# Nanobody mutations against a mycobacterial terminase small subunit

This site on the terminase small subunit from Mycobacteriaceae mixes nonpolar helical surface with charges of both signs, next to an acidic tail. A binder has to cover the hydrocarbon while finding partners for the polar groups it takes out of water, and a charge that complements one neighbour may repel the next.

Target sequence: MPTKPRGLKAAGTRLWETVNDEFDLDNEPHKLEVLTHACRVSDAVAKLERAAAKEPLTAKGSTGQLVIHPLIGEVRAQRALLAQLIARLNFEGQEAD

Starting nanobody: QVQLQESGGGLVQAGGSLRLSCTTSGFTSRTTIGSWFRQAPGEEREFVGEIGYTGRYIRYADSVKGRFTISRDNAKNTFYLQMNSLKTEDTAVYYCARGGIYVPNPLLDPDVPWGQGTQVTVSS

Here is the predicted structure of the unmutated complex.
């Protein structure tokens, strides 16, 4: 079992444990480096999700117009990054479109 | 469309046992996580446990460890929650959800599909 990176919080730890329980990454240090980054992004997603849950979907812009709350956009960006990092680990998914 | 359906709920005396099933439709992948949550009246939906595609990864909420067991049968697209030593505080609507290894919290991700729920009532 690869050594868990220092500093992971609950979400990153969950991802590390899930991946290493479900997949064999022994002797694949390049994938372990990508996984380490993915775990840190997962912690960031969890933190942003909690912050965004305290906010309405929209906020007022500088001229009073309704815009999507900035935290919602940042959550989406970090989820996309997380999905990209997981895809680089080549864990083949059957999810279409 | 991914659809999930829970079954197996009912009324049981404290100390008893019950087995819930969650049958899924649509595509599954090796990164899929099957999850169980529950919601008591007036409370927020809370995590019960989850299982990875191979079944080698399993995690439980502290409140149910040692009493509940999660398993899955990928050929039947079904995962299960075996509930033993039931307590009155286990009374809730139980929901299954299909998440993934990259979904930190299914409760906060609008793309996670959920079942409709099945009632479990534990009487003293």
């Amino acid at each position: 079992m690869p050594t868990k990176p220092r500093g992971l919080k609950a979400a990153g730890t969950r991802l590390w444990e899930t991946v290493n329980d479900e997949f064999d990454l022994d002797n694949e240090p390049h994938k372990l480096e990508v996984l380490t980054h993915a775990c840190r992004v997962s912690d960031a997603v969890a933190k942003l999700e909690r912050a965004a849950a305290k906010e309405p979907l929209t906020a007022k812009g500088s001229t009073g117009q309704l815009v999507i709350h900035p935290l919602i956009g940042e959550v989406r960006a970090q989820r996309a990054l997380l999905a990209q990092l997981i895809a680089r680990l080549n864990f083949e998914g059957q999810e279409a479109d | 469309q991914v659809q999930l359906q829970e079954s197996g709920g009912g009324l049981v005396q404290a100390g008893g046992s019950l087995r819930l099933s969650c049958t899924t439709s649509g595509f599954t992948s090796r990164t899929t996580i099957g999850s169980w949550f529950r919601q008591a009246p007036g409370e927020e939906r809370e995590f019960v446990g989850e299982i990875g595609y191979t079944g080698r990864y399993i995690r439980y909420a502290d409140s149910v460890k040692g009493r509940f067991t999660i398993s899955r049968d990928n050929a039947k697209n079904t995962f299960y929650l075996q509930m033993n030593s039931l307590k009155t505080e286990d009374t809730a609507v139980y929901y299954c959800a299909r998440g993934g290894i990259y979904v930190p919290n299914p409760l906060l991700d609008p793309d996670v599909p959920w079942g409709q729920g099945t009632q479990v009532t534990v009487s003293s």

All structures and binding effects described here are computed, and none has been measured. Residues are numbered sequentially along each chain, without an antibody numbering scheme.

In the starting model, the binder's CDR2 loop gathers around target Glu22, while binder Glu50 pairs with target Arg14. CDR3 lies across helical residues that include target Val45, Leu82 and Ile86, and CDR1 meets target Phe23 and Phe91. Each mutant is made from and compared with the baseline, the best design up to that point.

1. Arg30Ser leaves predicted binding about the same. Either side chain at this CDR1 position rests against target Phe23, so that contact does not seem to need arginine's length or charge. Elsewhere, binder Arg59 leaves the vicinity of target Arg14 and forms salt bridges with target Glu17 and Asp21, with no net benefit. The starting design remains the baseline.

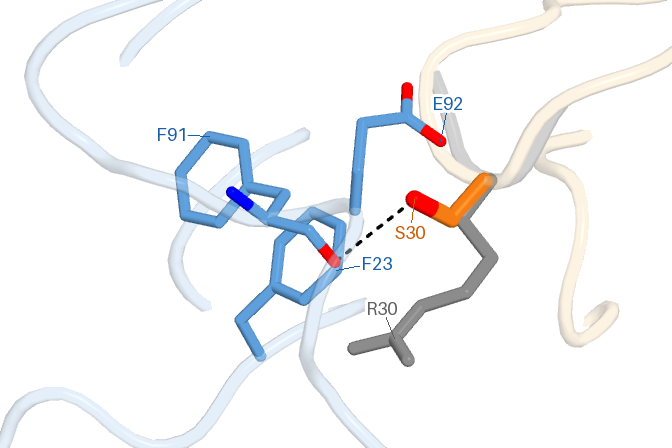
Arg30Ser, with the old side chain in gray, the new one in orange, and target Phe23, Phe91 and Glu92 in blue. The close-ups each come from a single predicted structure, whose polar contacts are dashed; the text goes by what most predictions agree on, which may be fewer bonds.

2. Tyr57His, in CDR2, gives a predicted gain. Tyrosine lies against target Glu17, Thr18, Asp21 and Glu22, with a backbone hydrogen bond to Glu22. Histidine gives up only the Glu17 contact and adds hydrogen bonds to Thr18 and Asp21, suggesting that a smaller ring with polar nitrogens better suits this polar helix face. Binder Arg30 also reaches target Gln94, and binder Arg59 meets target Arg14. His57 is carried forward.

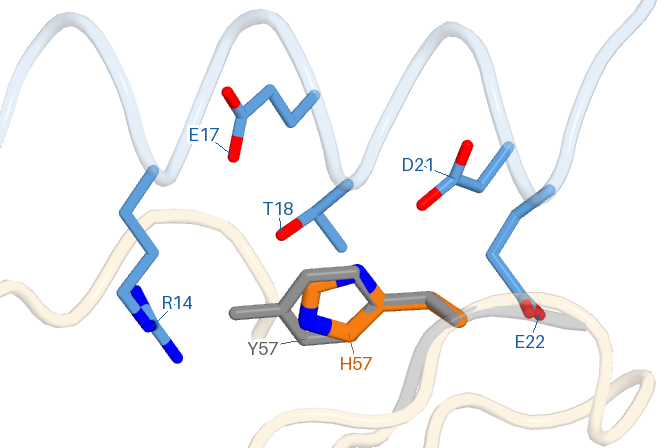
Tyr57His beside target Arg14, Glu17, Thr18, Asp21 and Glu22.

3. Ile101Arg brings a large predicted loss. In the baseline, this CDR3 isoleucine sits among target Leu15, Thr18 and Ile86. The mutant cannot be placed reliably, so its contacts are unknown, but forcing a long, charged side chain into mostly nonpolar surroundings is a plausible cause.

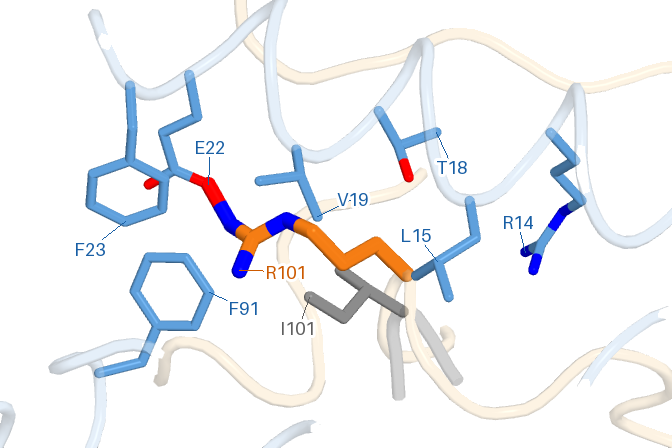
Ile101Arg with target Arg14, Leu15, Thr18, Val19, Glu22, Phe23 and Phe91.

4. With Arg59Glu in CDR2, the predicted loss is large. Arginine touches target Arg14 despite their shared positive charge, but glutamate ends up near target Glu17, exchanging one like-charge pairing for another. Binder Pro104 also parts from target Val45. With Asp21 and Glu22 on the same target helix, the wider neighbourhood may be too acidic for a carboxylate here.

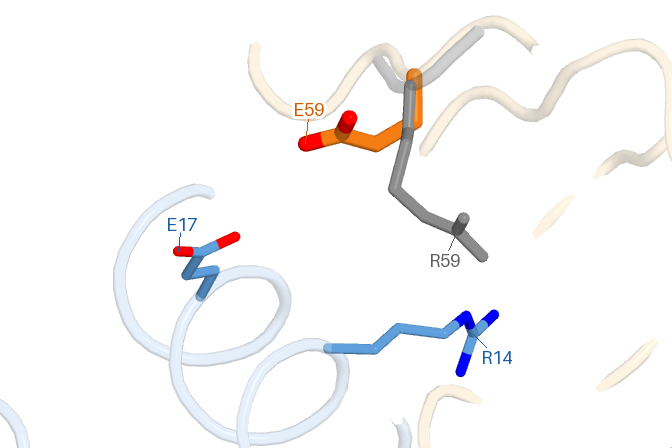
Arg59Glu near target Arg14 and Glu17.

5. Val103Tyr in CDR3 produces a large predicted loss. The backbone of valine hydrogen-bonds to target Arg14, whereas tyrosine only grazes that residue. Binder Ile101, Tyr102 and Arg30 also lose their respective contacts with target Ile86, Leu82 and Gln94. The bulky ring may unsettle the loop and draw its neighbours off the nonpolar surface.

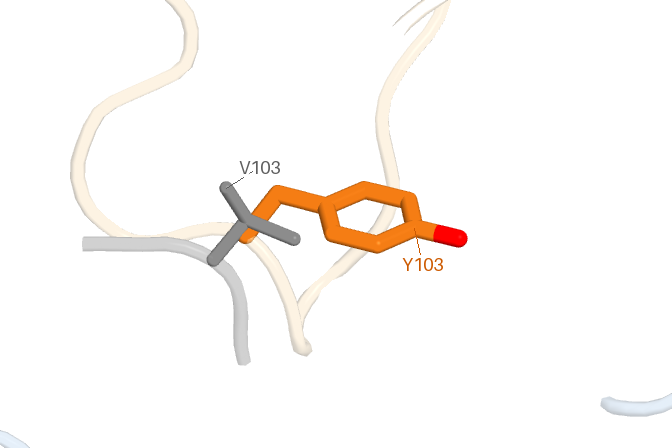
Val103Tyr, with no target residue near enough to be drawn.

6. Glu50Tyr results in a large predicted loss. This CDR2 glutamate lies against target Arg14 and forms a salt bridge with it, which a neutral phenol cannot reproduce. The modelled placement of the mutant is too uncertain to interpret, so the missing charge and the added bulk both remain possible explanations.

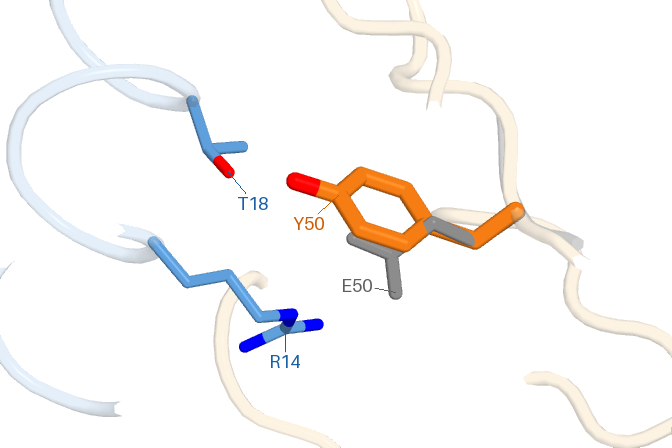
Glu50Tyr overlaid on the baseline pose, with target Arg14 and Thr18.

7. For Asp109Ala in CDR3, the outcome is a predicted loss. Aspartate contacts target Arg79 while sitting close to the negative charge of target Glu49. Alanine removes that potential repulsion but hardly reaches Arg79. An acidic group beside the arginine appears to be worth more than the relief from Glu49.

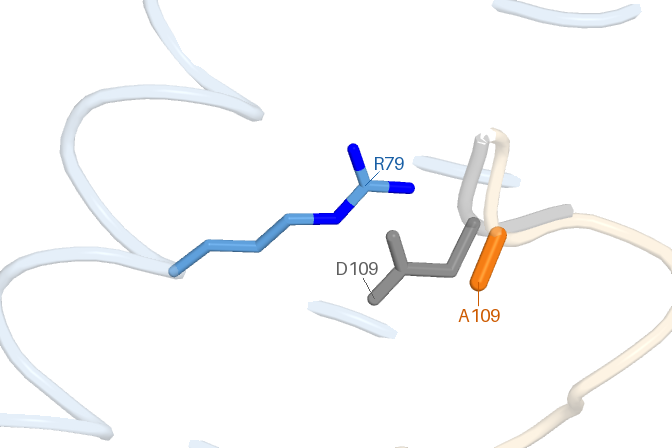
Asp109Ala next to target Arg79.

8. Leu108Trp leads to a predicted loss. This CDR3 leucine leans on target Glu49 and hydrogen-bonds through its backbone to target Arg79. Tryptophan covers target Ala46 as well as Glu49, but the hydrogen bond disappears. Binder Ile101 trades target Ile86 for Phe23, and binder Arg30 leaves target Gln94. Making room for the indole probably costs more than its extra surface returns.

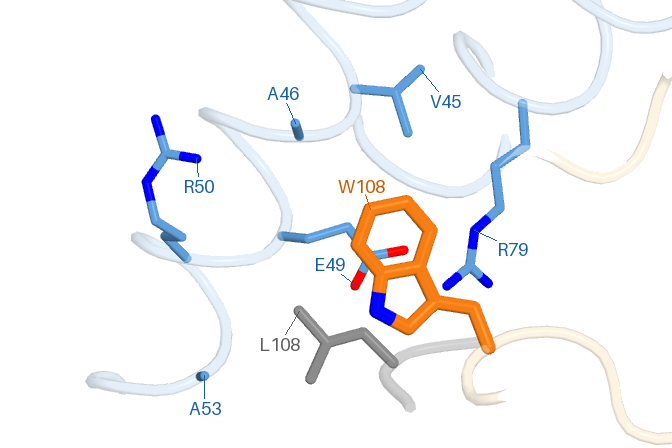
Leu108Trp among target Val45, Ala46, Glu49, Arg50, Ala53 and Arg79.

9. Tyr53Arg in CDR2 carries a large predicted loss. Tyrosine uses its backbone to hydrogen-bond to target Glu22. Arginine forms a salt bridge with Glu22, but its backbone bond goes to target Asp21 and the binder shifts on the target. Binder Arg56 loses its own backbone bond to Glu22, and binder Arg30 separates from target Phe23 and Gln94. The new charge pair seems a poor exchange for the network it disturbs.

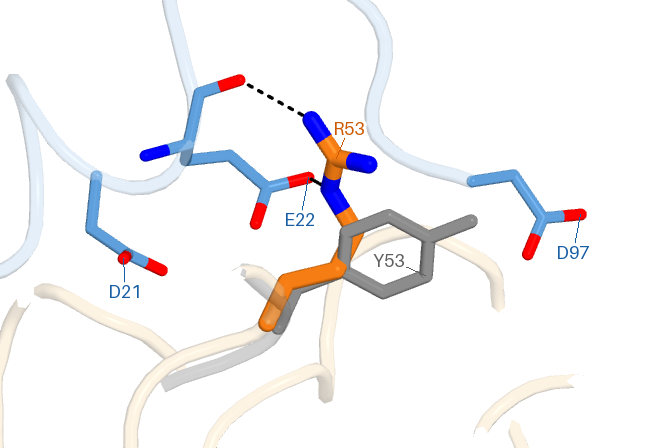
Tyr53Arg with target Asp21, Glu22 and Asp97, the baseline binder overlaid on the mutant's pose.

10. Pro104Val in CDR3 yields a predicted gain. Proline touches target Val45, while valine spreads across Ser42, Val45 and Ala46 and adds a backbone hydrogen bond to target Arg14. Binder Tyr102 also picks up target Ala83. A compact branched side chain, free of proline's backbone constraint, likely lets the loop settle more closely against the helices. The baseline is now Tyr57His/Pro104Val.

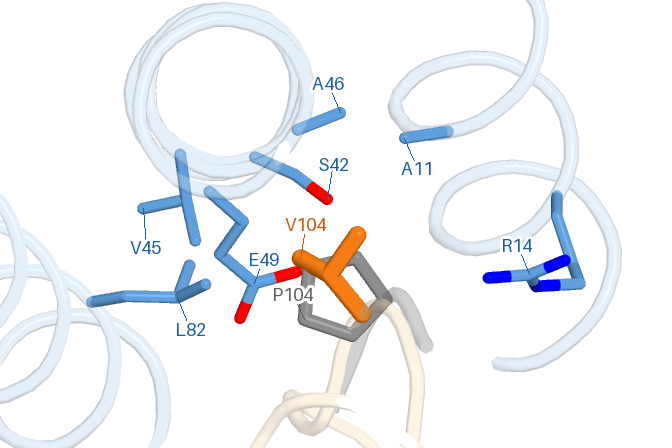
Pro104Val with target Ala11, Arg14, Ser42, Val45, Ala46, Glu49 and Leu82.

11. Tyr53Phe is essentially neutral in the prediction. The backbone hydrogen bond to target Glu22 survives, so the tyrosine hydroxyl looks dispensable. Binder Arg30 loses a hydrogen bond to the backbone of target Gln94 without evident cost. The baseline keeps Tyr53.

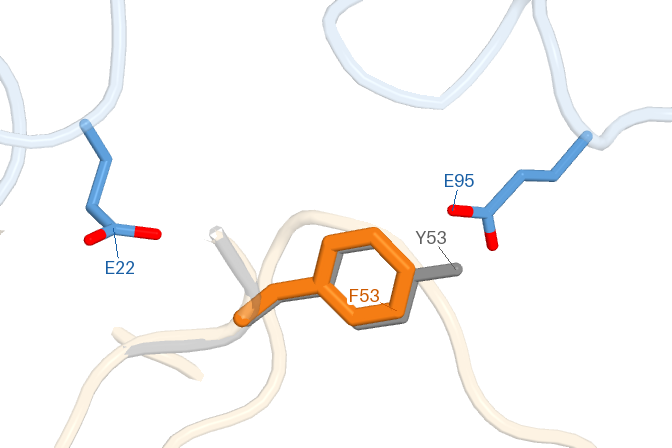
Tyr53Phe beside target Glu22 and Glu95.

12. Tyr53His makes no appreciable difference to predicted binding and is not adopted. Histidine also preserves the backbone bond to target Glu22. The rings tried here all keep that bond and arginine does not, which suggests that backbone placement matters more than the identity of the ring.

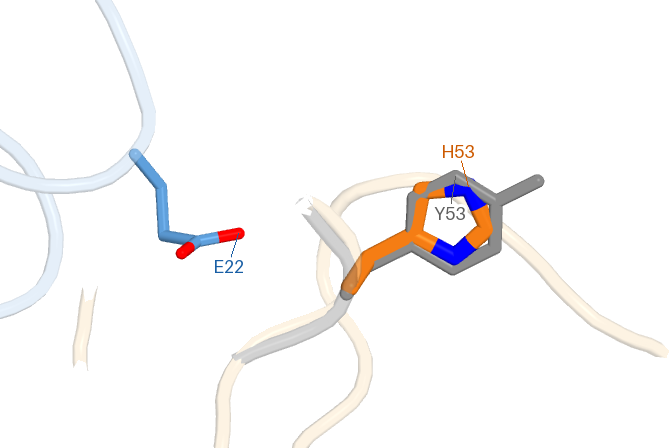
Tyr53His next to target Glu22.

13. Predicted binding holds steady with Arg30Tyr. In the current baseline, arginine touches target Phe23 and Glu95, bonds through its backbone to Glu92, and donates hydrogen bonds to the backbone of Gln94 and Glu95. Tyrosine lies against Phe23, Glu92 and Glu95 without those bonds. Hydrogen bonds to this possibly mobile tail may be worth little. Arg30 stays.

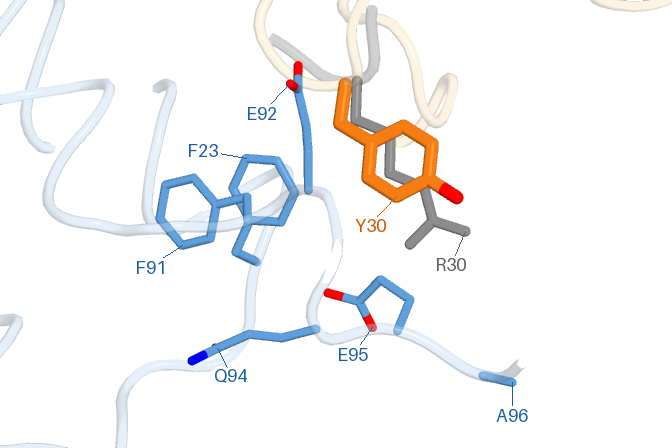
Arg30Tyr with target Phe23, Phe91, Glu92, Gln94, Glu95 and Ala96.

14. Ile101Gln incurs a large predicted loss. Isoleucine now contacts target Thr18, Val19 and Ile86, of which glutamine retains only Ile86. Binder Arg30, Tyr102 and Val104 lose target Phe23, Leu82 and Ser42 respectively, and new contacts elsewhere with target Asp97 and Arg14 do not compensate. Together with the arginine mutant, this points to a need for nonpolar character at position 101, since even an uncharged amide fares poorly.

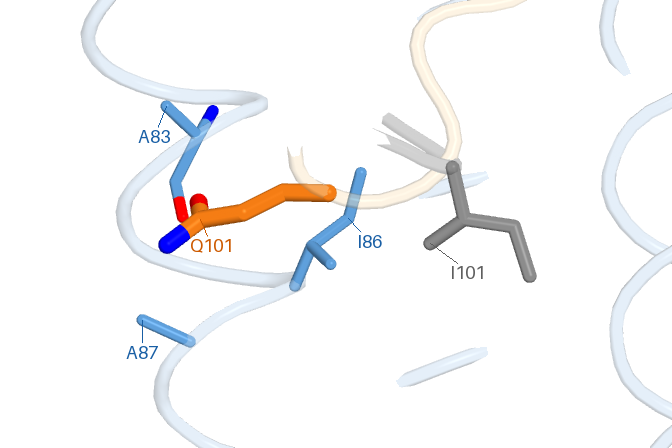
Ile101Gln with target Ala83, Ile86 and Ala87, the baseline binder overlaid on the mutant's pose.

15. Val103Glu registers a predicted loss. Valine has only a marginal contact with target Arg14 in this baseline. Glutamate makes a backbone hydrogen bond to Arg14 but brings its charge close to target Glu49, where repulsion may outweigh the bond. Since tyrosine also loses here, a small, uncharged residue seems to suit this part of the loop.

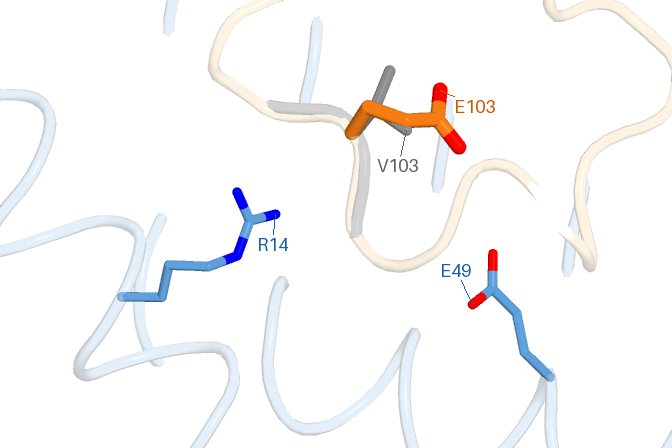
Val103Glu with target Arg14 and Glu49.

16. Arg30Leu comes out level with the baseline in predicted binding and is set aside. Leucine rests on target Phe23 and Glu92 and makes none of arginine's hydrogen bonds to the tail. As with tyrosine, simple side-chain contact appears sufficient.

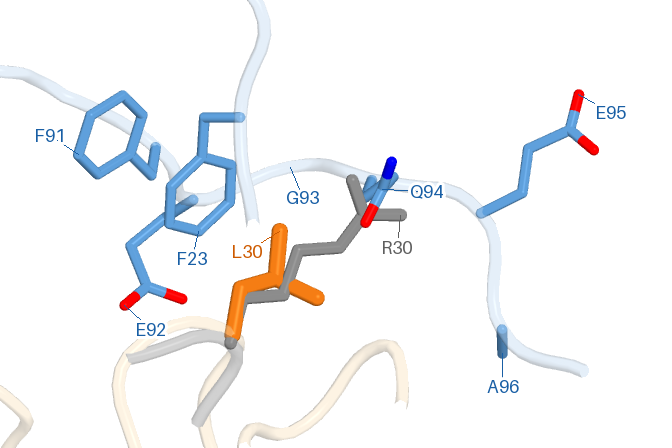
Arg30Leu with target Phe23 and the stretch from Phe91 to Ala96.

17. Arg30Ser, now on the Tyr57His/Pro104Val baseline, has little predicted effect. Serine keeps only the contact with target Phe23, dropping those with Glu92, Gln94 and Glu95. Small polar, aliphatic, aromatic and basic residues all perform alike, so this side chain probably contributes little. The baseline is unchanged.

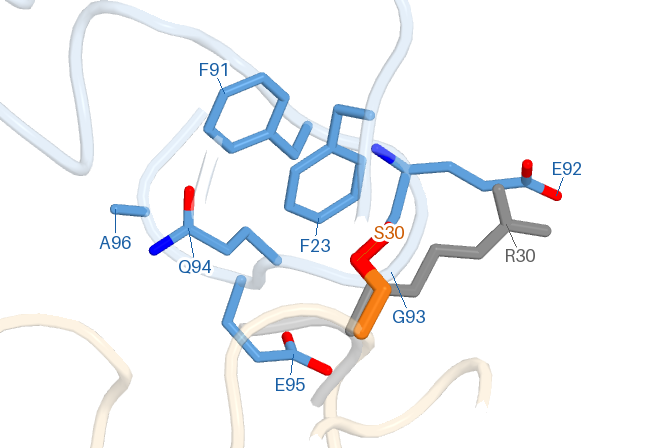
Arg30Ser alongside target Phe23 and residues Phe91 through Ala96.

18. Val104Gln shows a predicted loss. Glutamine reaches target Ala11 and hydrogen-bonds to Ser42, but gives up valine's fit against Ser42, Val45 and Ala46 and its backbone bond to Arg14. In CDR2, Arg56 and His57 lose hydrogen bonds to target Asp21 and Thr18 respectively, and the CDR1 contacts rearrange. A longer polar side chain seems less suited than valine to this patch of small residues.

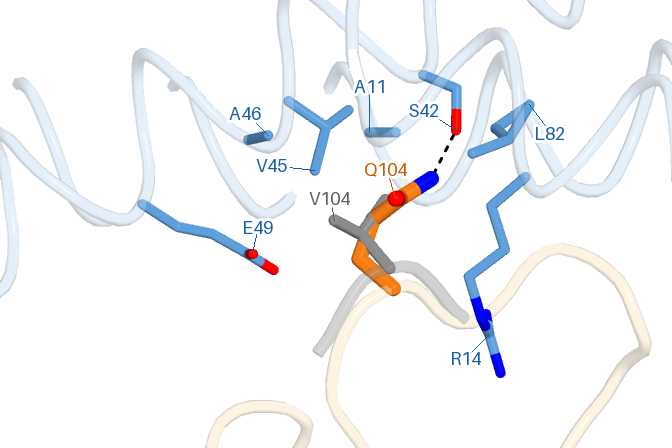
Val104Gln among target Ala11, Arg14, Ser42, Val45, Ala46, Glu49 and Leu82.

19. Gly99Tyr in CDR3 delivers a predicted gain and is kept. Neither residue has a persistent contact with the target. Binder framework residue Asn77 gains a contact with target Asp97, while binder Arg30 leaves target Phe23 and binder His57 loses its hydrogen bond to target Thr18. These changes do not explain the gain. Tyrosine might restrict or support the loop from within, but that is conjecture.

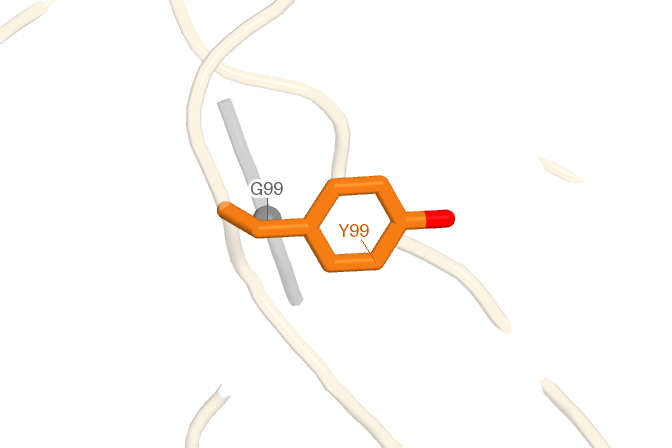
Gly99Tyr, with no target residue close enough to appear.

The best design overall is Tyr57His/Gly99Tyr/Pro104Val, which shows a large predicted gain over the start and has a confidently modelled interface.

Final nanobody: QVQLQESGGGLVQAGGSLRLSCTTSGFTSRTTIGSWFRQAPGEEREFVGEIGYTGRHIRYADSVKGRFTISRDNAKNTFYLQMNSLKTEDTAVYYCARYGIYVVNPLLDPDVPWGQGTQVTVSS

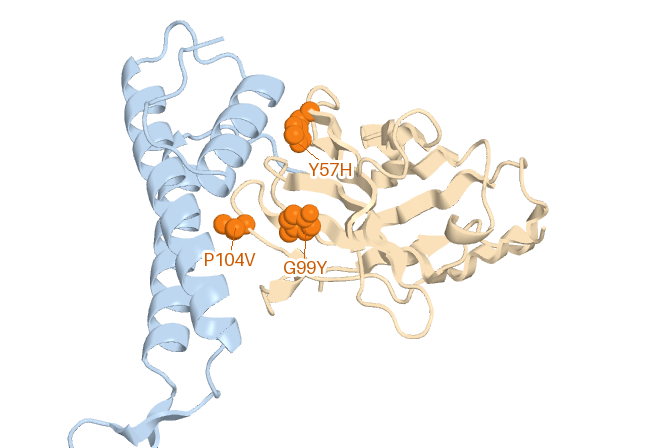
The whole final complex, with the target in pale blue, the binder in pale orange and the side chains that differ from the start as orange spheres.

Against this target, the predictions favor a binder that covers the nonpolar helical surface with CDR3. Ile101 meets target Thr18 and Val19, and Val104 fits against target Ser42, Val45 and Ala46. Both positions do best with branched hydrocarbon side chains among those tried. Binder Tyr102 covers target Leu82, Ala83 and Ile86, though no mutant tests it. The loop also prefers valine at 103, leucine over tryptophan at 108, and tyrosine over glycine at 99, the last for reasons that remain unclear.

Around that core, the predictions favor precisely placed polar groups. The backbone at binder positions 53, 54, 56 and 57 hydrogen-bonds to target Glu22, with any of the tested rings acceptable at 53 and histidine at 57 adding a bond to target Asp21. Acidic residues are preferred at 109, which pairs with target Arg79, and at 50, although its salt bridge with target Arg14 is seen in earlier models and not in the final one. Position 30 accepts every replacement tried.

The changes to avoid, according to the predictions, are long polar side chains at 101 and 104, bulky rings at 50, 103 and 108, glutamate at 59 or 103 near the target's own acids, and arginine at 53. An added salt bridge or hydrogen bond is unlikely to improve predicted binding if it displaces the backbone bonds to target Glu22 or loosens the nonpolar fit of CDR3.